Side-chain changes in a minibinder against spore protein YabP

A phenylalanine on a strand of spore protein YabP, its aromatic ring set among polar and acidic neighbours, marks the site considered here. The binder is a helical protein of 94 residues. All structures and effects on binding described below are inferred by computation, and none has been observed experimentally.

Target sequence: MNSYYDQKGSSSVPEQHDVTMKGRKHLDISGVKHVESFDNEEFLLETVMGMLSVRGQNLQMKNLDVEKGIVSIKGRVFDLVYLDEQQGDKAKGFFSKLFK

Starting binder: SELIAAVQALLKALKGLARRIRAGPSEDLEREYRQAAREGLREALRYVQRNPGDENSRKIVILQLEIAMRRPEMVGMPDDPELEEIYREAKAVS

The predicted pose of the binder on its target:
């Protein structure tokens, strides 16, 4: 099947991962498989494209659609980092904030 | 929105308390922390149950509480049958 029909099945399956940020205050993320943790300084999301860390200030999850794999975040965004090969260091740093 | 913010503030306070007690030396202090954490989380779950009308906010808060309970070193919650029952009831409504 060589590019004969490549148009099906993508929109209703959580294999598409998009990140849209507006005004550095509103962040829409799709392709989210699981929310590992979140608070008002960091979100840790397992996405179809890898583990994603979102860091910021006064972060709040405003929408969660588990069936569509969509998460909406409001707050001041500092960083978005994918943790595929440095997962140990980033995960330890995140959890260290809880235990200092 | 007000529900989510209230639960986030409560969980932030519990994390701060956990940090102070983990620096402490004794099991008696750890036991007192676990009791306070259970009481705080029970209050948060009751708050969720009193505000059932906003399904989206309720789902978010339930997930937030579930994550907090997965970290027993922070809140000492995995062995609290009363909290598990309240959590299941709140999840079933969503």
């Amino acid at each position: 099947m060589n590019s004969y029909y490549d148009q099906k099945g993508s929109s209703s399956v959580p294999e598409q991962h998009d990140v849209t940020m507006k005004g550095r205050k509103h962040l829409d993320i799709s392709g989210v498989k699981h929310v590992e943790s979140f608070d008002n300084e960091e979100f840790l999301l397992e996405t179809v494209m890898g583990m994603l860390s979102v860091r910021g200030q006064n972060l709040q999850m405003k929408n969660l659609d588990v069936e569509k794999g969509i998460v909406s975040i409001k707050g001041r965004v500092f960083d978005l980092v994918y943790l595929d090969e440095q997962q140990g260091d980033k995960a330890k740093g995140f959890f260290s904030k809880l235990f200092k | 929105s007000e529900l989510i913010a209230a639960v986030q503030a409560l969980l932030k306070a519990l994390k701060g308390l956990a940090r102070r007690i983990r620096a402490g030396p004794s099991e008696d202090l750890e036991r007192e922390y676990r009791q306070a954490a259970r009481e705080g989380l029970r209050e948060a779950l009751r708050y969720v149950q009193r505000n059932p009308g906003d399904e989206n906010s309720r789902k978010i808060v339930i997930l937030q509480l579930e994550i907090a309970m997965r970290r027993p070193e922070m809140v000492g919650m995995p062995d609290d049958p009363e909290l598990e029952e309240i959590y299941r009831e709140a999840k079933a409504v969503s």

Each variant changes the binder and is compared with the baseline, the best design so far. The first baseline is the starting binder, which cannot be placed reliably on the target.

Variant 1. Changing R to W at position 19 and K to F at position 59 is predicted to be harmful. Aromatic rings replace positive charges in helices 1 and 3, but neither design has a dependable pose, so contacts cannot explain the result.

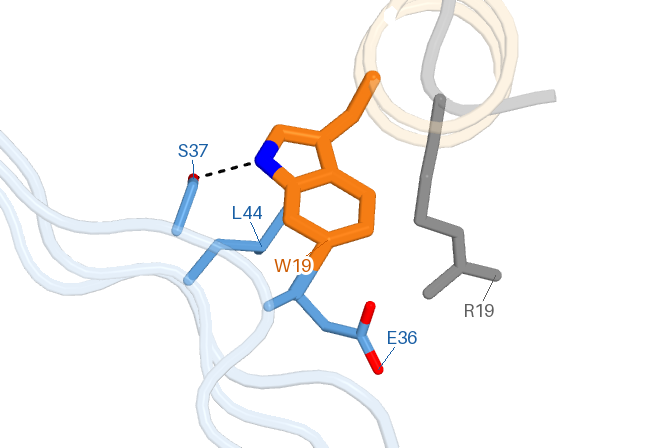
R to W at position 19, with the old side chain gray, the new one orange and target E36, S37 and L44 blue. These views use one predicted model apiece and draw its polar contacts as dashes; only those that persist from model to model count as bonds in the text.

Variant 2. With L to A at position 63 and E to I at position 73, the design ranks far higher and becomes the baseline. A defined pose appears, with binder A63 in helix 3 against target F38. Binder I73 makes no lasting contact, so any contribution from it may be indirect. Neither change can be credited alone.

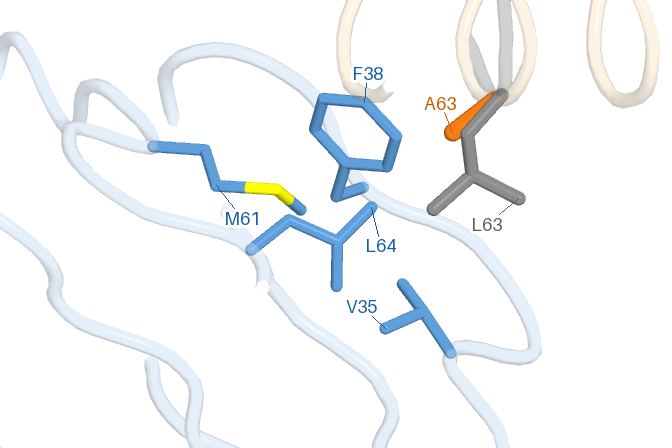
L to A at position 63, beside target V35, F38, M61 and L64.

Variant 3. Changing A to I at position 9 and I to L at position 67 is expected to hurt greatly. In the baseline, binder A9 rests on target N40, and binder I67 on target S37 and F38. The variant has no reliable placement, perhaps because one of these spots cannot accept the new size or branching.

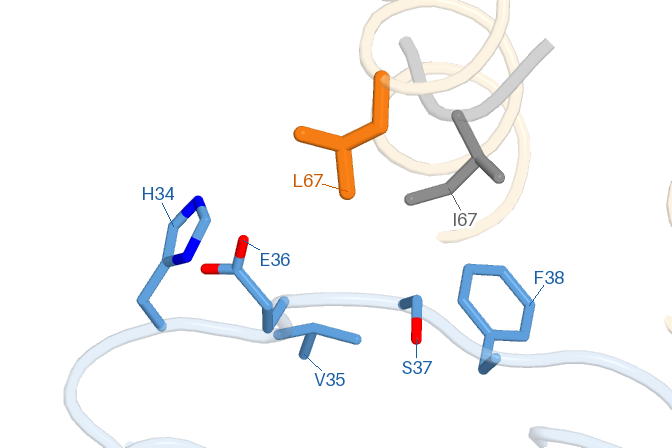
I to L at position 67, overlaid on the baseline pose near target H34 to F38.

Variant 4. Together, A to L at position 63 and R to W at position 71 are predicted to be very helpful, and both are carried forward. Binder L63 reaches beyond target F38 to V35, M61 and L64. Where binder R71 only grazed target S37, W71 lies against it and against target L98 and F99. Helix 1 also trades some contacts. Fuller coverage of both hydrophobic patches plausibly explains the gain, though the share of each change is unknown.

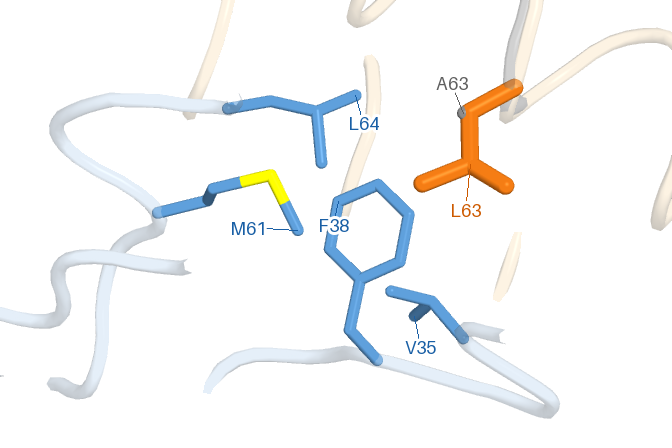
A to L at position 63, overlaid among target V35, F38, M61 and L64.

Variant 5. The design with L to F at position 41 and L to V at position 63 ranks far lower. Binder position 41, in helix 2, has no stable target contact in either form. Binder V63 keeps target V35 and F38 but loses M61 and L64, and the binder's N-terminus leaves target Q60. Valine appears too short to span this patch.

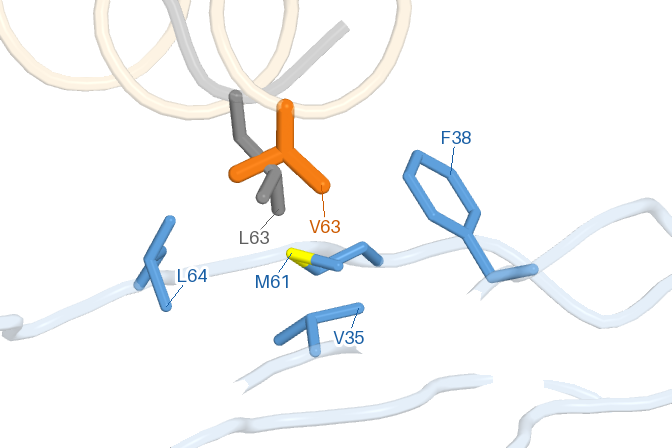
L to V at position 63, facing target V35, F38, M61 and L64.

Variant 6. Combining R to Q at position 19, L to V at position 63 and I to W at position 67 is predicted to be very harmful. No trustworthy pose remains. Baseline binder R19 hydrogen-bonds to the target L98 backbone and lies on target F99, while binder I67 fits against target E36 and F38. Shortening two interface side chains and enlarging another may spoil that fit.

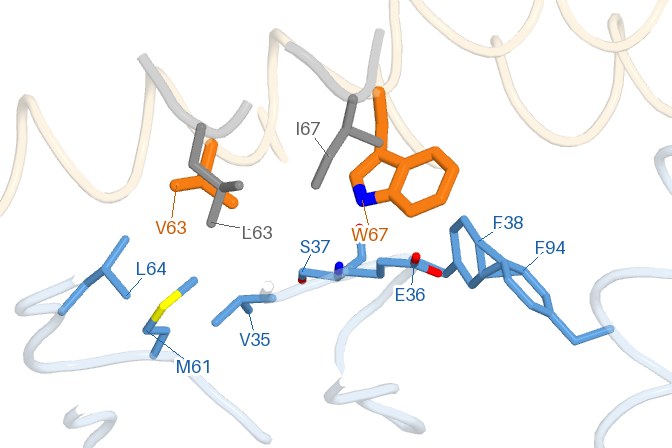
I to W at position 67 and L to V at position 63, near target V35, E36, F38 and M61.

Variant 7. Changing I to S at position 4, R to Y at position 22 and I to T at position 67 is expected to hurt badly. In the baseline, binder I4 meets target Q60 and binder R22 meets target F95. The variant's position is uncertain, possibly because small polar residues offer less packing surface than the isoleucines.

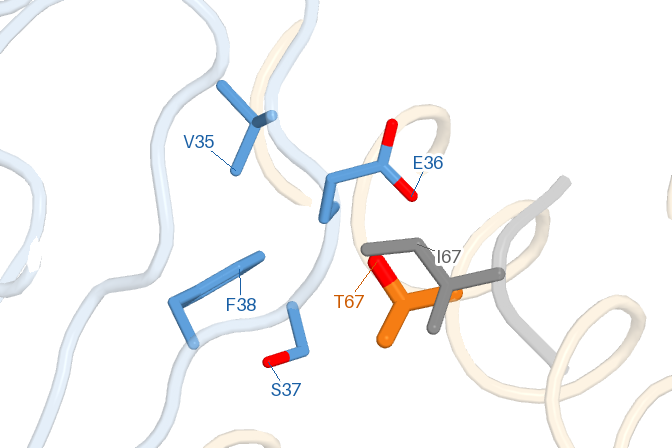
I to T at position 67, beside target V35, E36, S37 and F38.

Variant 8. With E to A at position 2, K to R at position 15 and Q to A at position 64, the design ranks higher, and all three enter the baseline. Binder K15 formed a salt bridge with target D39. R15 instead pairs with target E42, hydrogen-bonds to the backbone of target K97 and L98, and leans on the latter. Its guanidinium group can serve several acceptors at once, which may explain the gain, although this change is not isolated. Binder A2 has no steady partner, and binder A64 only brushes target F38.

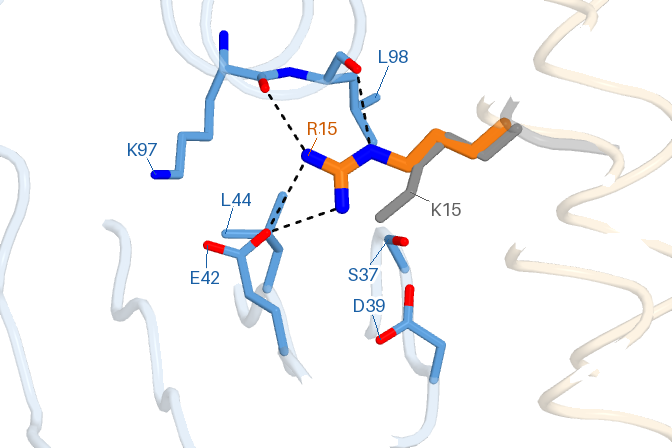
K to R at position 15, with target D39, E42, K97 and L98.

Variant 9. Changing A to T at position 5, R to W at position 15 and I to V at position 60 is predicted to be strongly harmful. Binder T5 gains a hydrogen bond to target Q60, and binder W15 packs broadly but loses the salt bridge to target E42. Binder V60 keeps target F38 while giving up M61 and L64. Helix 1 also loses contacts with target F95, L98 and F99. The losses seem to outweigh the additions.

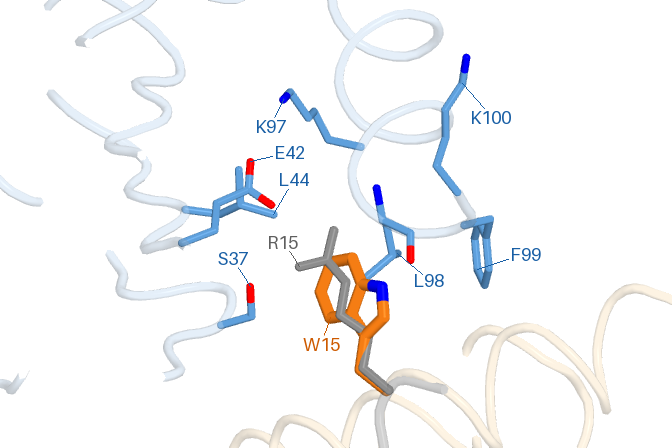
R to W at position 15, among target S37, E42, L44, K97 and L98.

Variant 10. Pairing Q to L at position 8 with L to Y at position 63 ranks far lower. The binder can no longer be placed with confidence. Binder Q8 hydrogen-bonds to the backbone of target L59 and M61, which a leucine side chain cannot do, and tyrosine may be too large or polar for the patch around target F38.

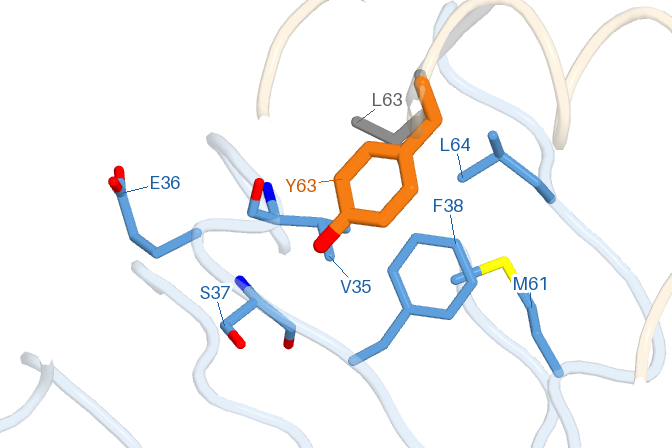
L to Y at position 63, overlaid on the baseline pose near target V35, F38, M61 and L64.

Variant 11. Changing R to M at position 15 and R to A at position 19 is expected to hurt. Binder M15 touches target F94 and L98, and binder A19 scarcely reaches target L98. The arginines' salt bridge and backbone hydrogen bonds disappear, along with some packing on target F95 and F99, suggesting a looser modelled hold on the target helix.

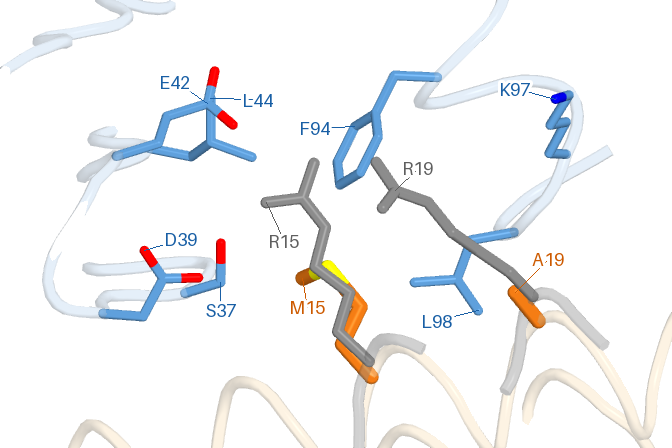
R to M at position 15 and R to A at position 19, with target E42, F94, K97 and L98.

Variant 12. The combination of R to W at position 15 and I to W at position 67 is predicted to be very harmful. It yields no dependable pose. Tryptophan cannot replace the charge pairing with target E42, and a large ring at binder position 67 may crowd target E36 and F38.

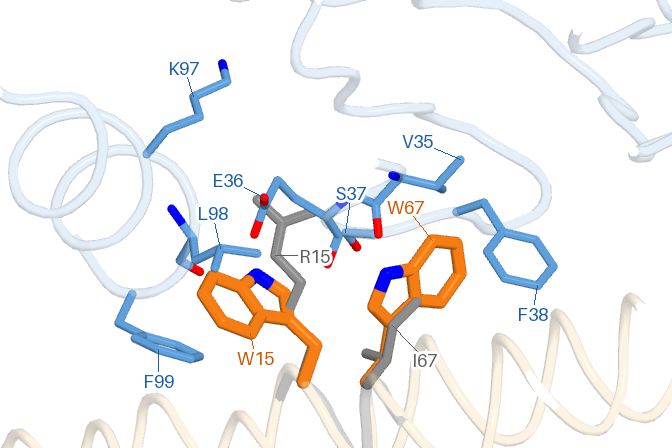
R to W at position 15 and I to W at position 67, overlaid on the baseline pose near target E36, F38 and L98.

Variant 13. With K to N at position 12 and R to W at position 15, the design ranks much lower. Binder N12 still touches target D39 but lacks lysine's hydrogen bond to target N40 and salt bridge to target E41. Binder W15 merely rests against target K97 and L98. Removing two positive charges beside this acidic stretch is a likely cause.

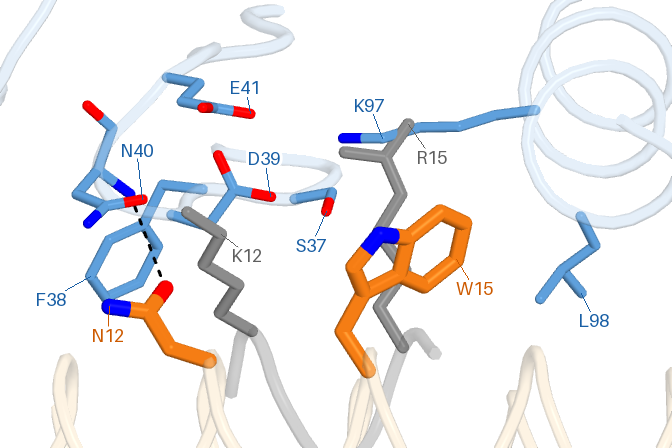
R to W at position 15 and K to N at position 12, beside target D39, N40, E41 and L98.

Variant 14. Changing K to I at position 12, R to M at position 15 and R to Y at position 70 is expected to hurt severely. The replaced residues form salt bridges with target E41, E42 and E36, respectively, and binder R70 also hydrogen-bonds to target H34. The pose becomes uncertain, consistent with lost charge complementarity.

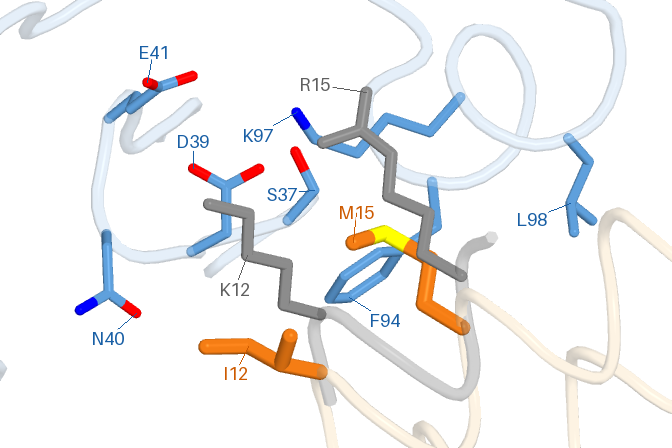
R to M at position 15 and K to I at position 12, near target D39, E41, K97 and L98.

Variant 15. A design carrying Q to V at position 8, R to M at position 19 and I to L at position 60 ranks far lower. It has no settled placement. Binder V8 and M19 cannot make side-chain hydrogen bonds to the target backbone, and leucine may fit target F38, M61 and L64 less well than isoleucine.

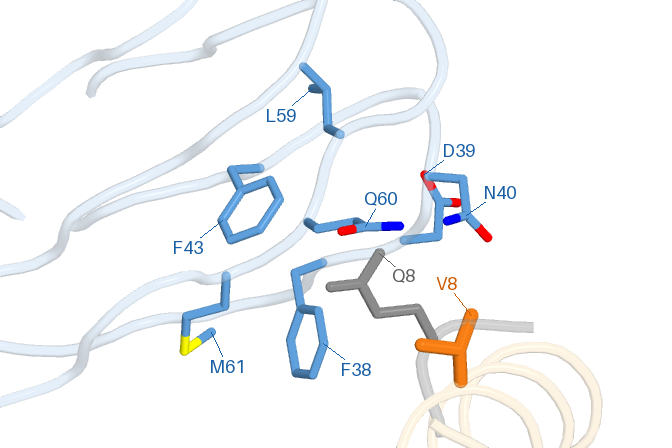
Q to V at position 8, with target F38, D39, L59, Q60 and M61.

Variant 16. Changing L to I at position 11 and R to M at position 22 is predicted to be harmless, ranking about level, and the baseline stays. Binder I11 retains target F38 and binder M22 retains target F95, suggesting that position 22 contributes mainly through packing.

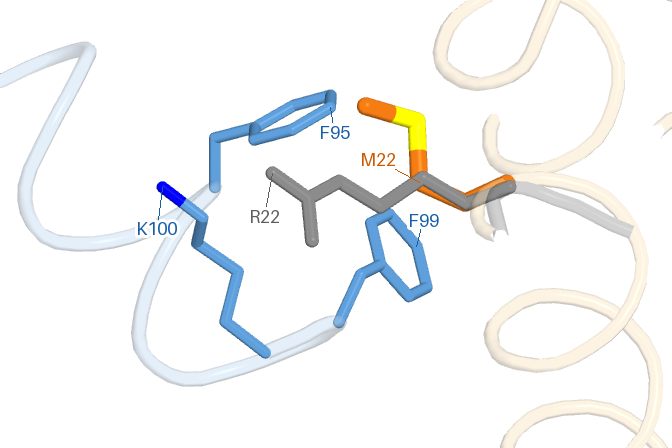
R to M at position 22, beside target F95, F99 and K100.

Variant 17. Together, R to A at position 19 and A to R at position 64 are expected to hurt greatly. No reliable pose is found. Alanine cannot supply the side-chain hydrogen bond to target L98, and a long charged residue may be hard to accommodate beside target F38.

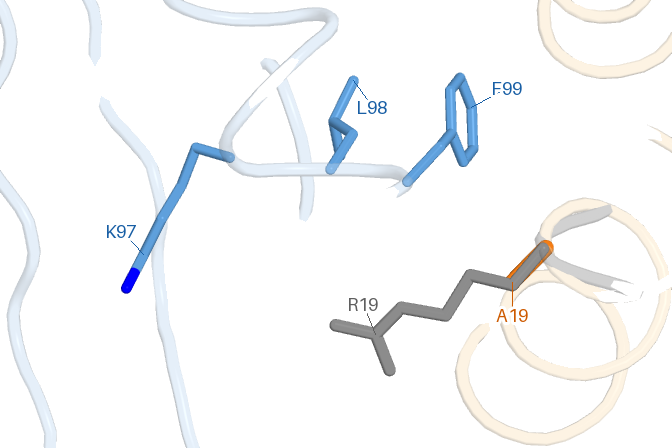
R to A at position 19, overlaid on the baseline pose near target K97, L98 and F99.

The best design overall is variant 8, which ranks far higher than the start and has a confidently predicted interface. It differs from the start at binder A2, R15, A64, W71 and I73.

Final binder: SALIAAVQALLKALRGLARRIRAGPSEDLEREYRQAAREGLREALRYVQRNPGDENSRKIVILALEIAMRWPIMVGMPDDPELEEIYREAKAVS

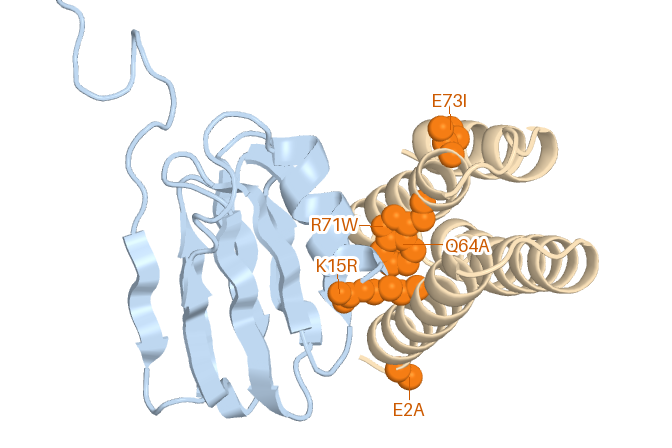
The final complex, with the target pale blue, the binder pale orange and side chains that differ from the start as orange spheres.

The predictions favor aliphatic binder residues L11, I60, L63 and I67 around target F38, with positions 60 and 63 long enough to reach target M61 and L64. Binder W71, M74 and V75 provide nonpolar cover for the target helix bearing F95, L98 and F99. Around this packing, they favor positive binder residues K12, R15 and R70 opposite target E41, E42 and E36, and hydrogen bonds to the target backbone from binder Q8, R15, R19 and N56. Binder positions 11 and 22 tolerate the tested replacements, which preserve packing. Because changes come in groups, the cautions are inferences: avoid shortening binder positions 60 and 63, placing bulky residues at 63, 64 or 67, and removing the charges or hydrogen-bonding groups at 8, 12, 15 and 19.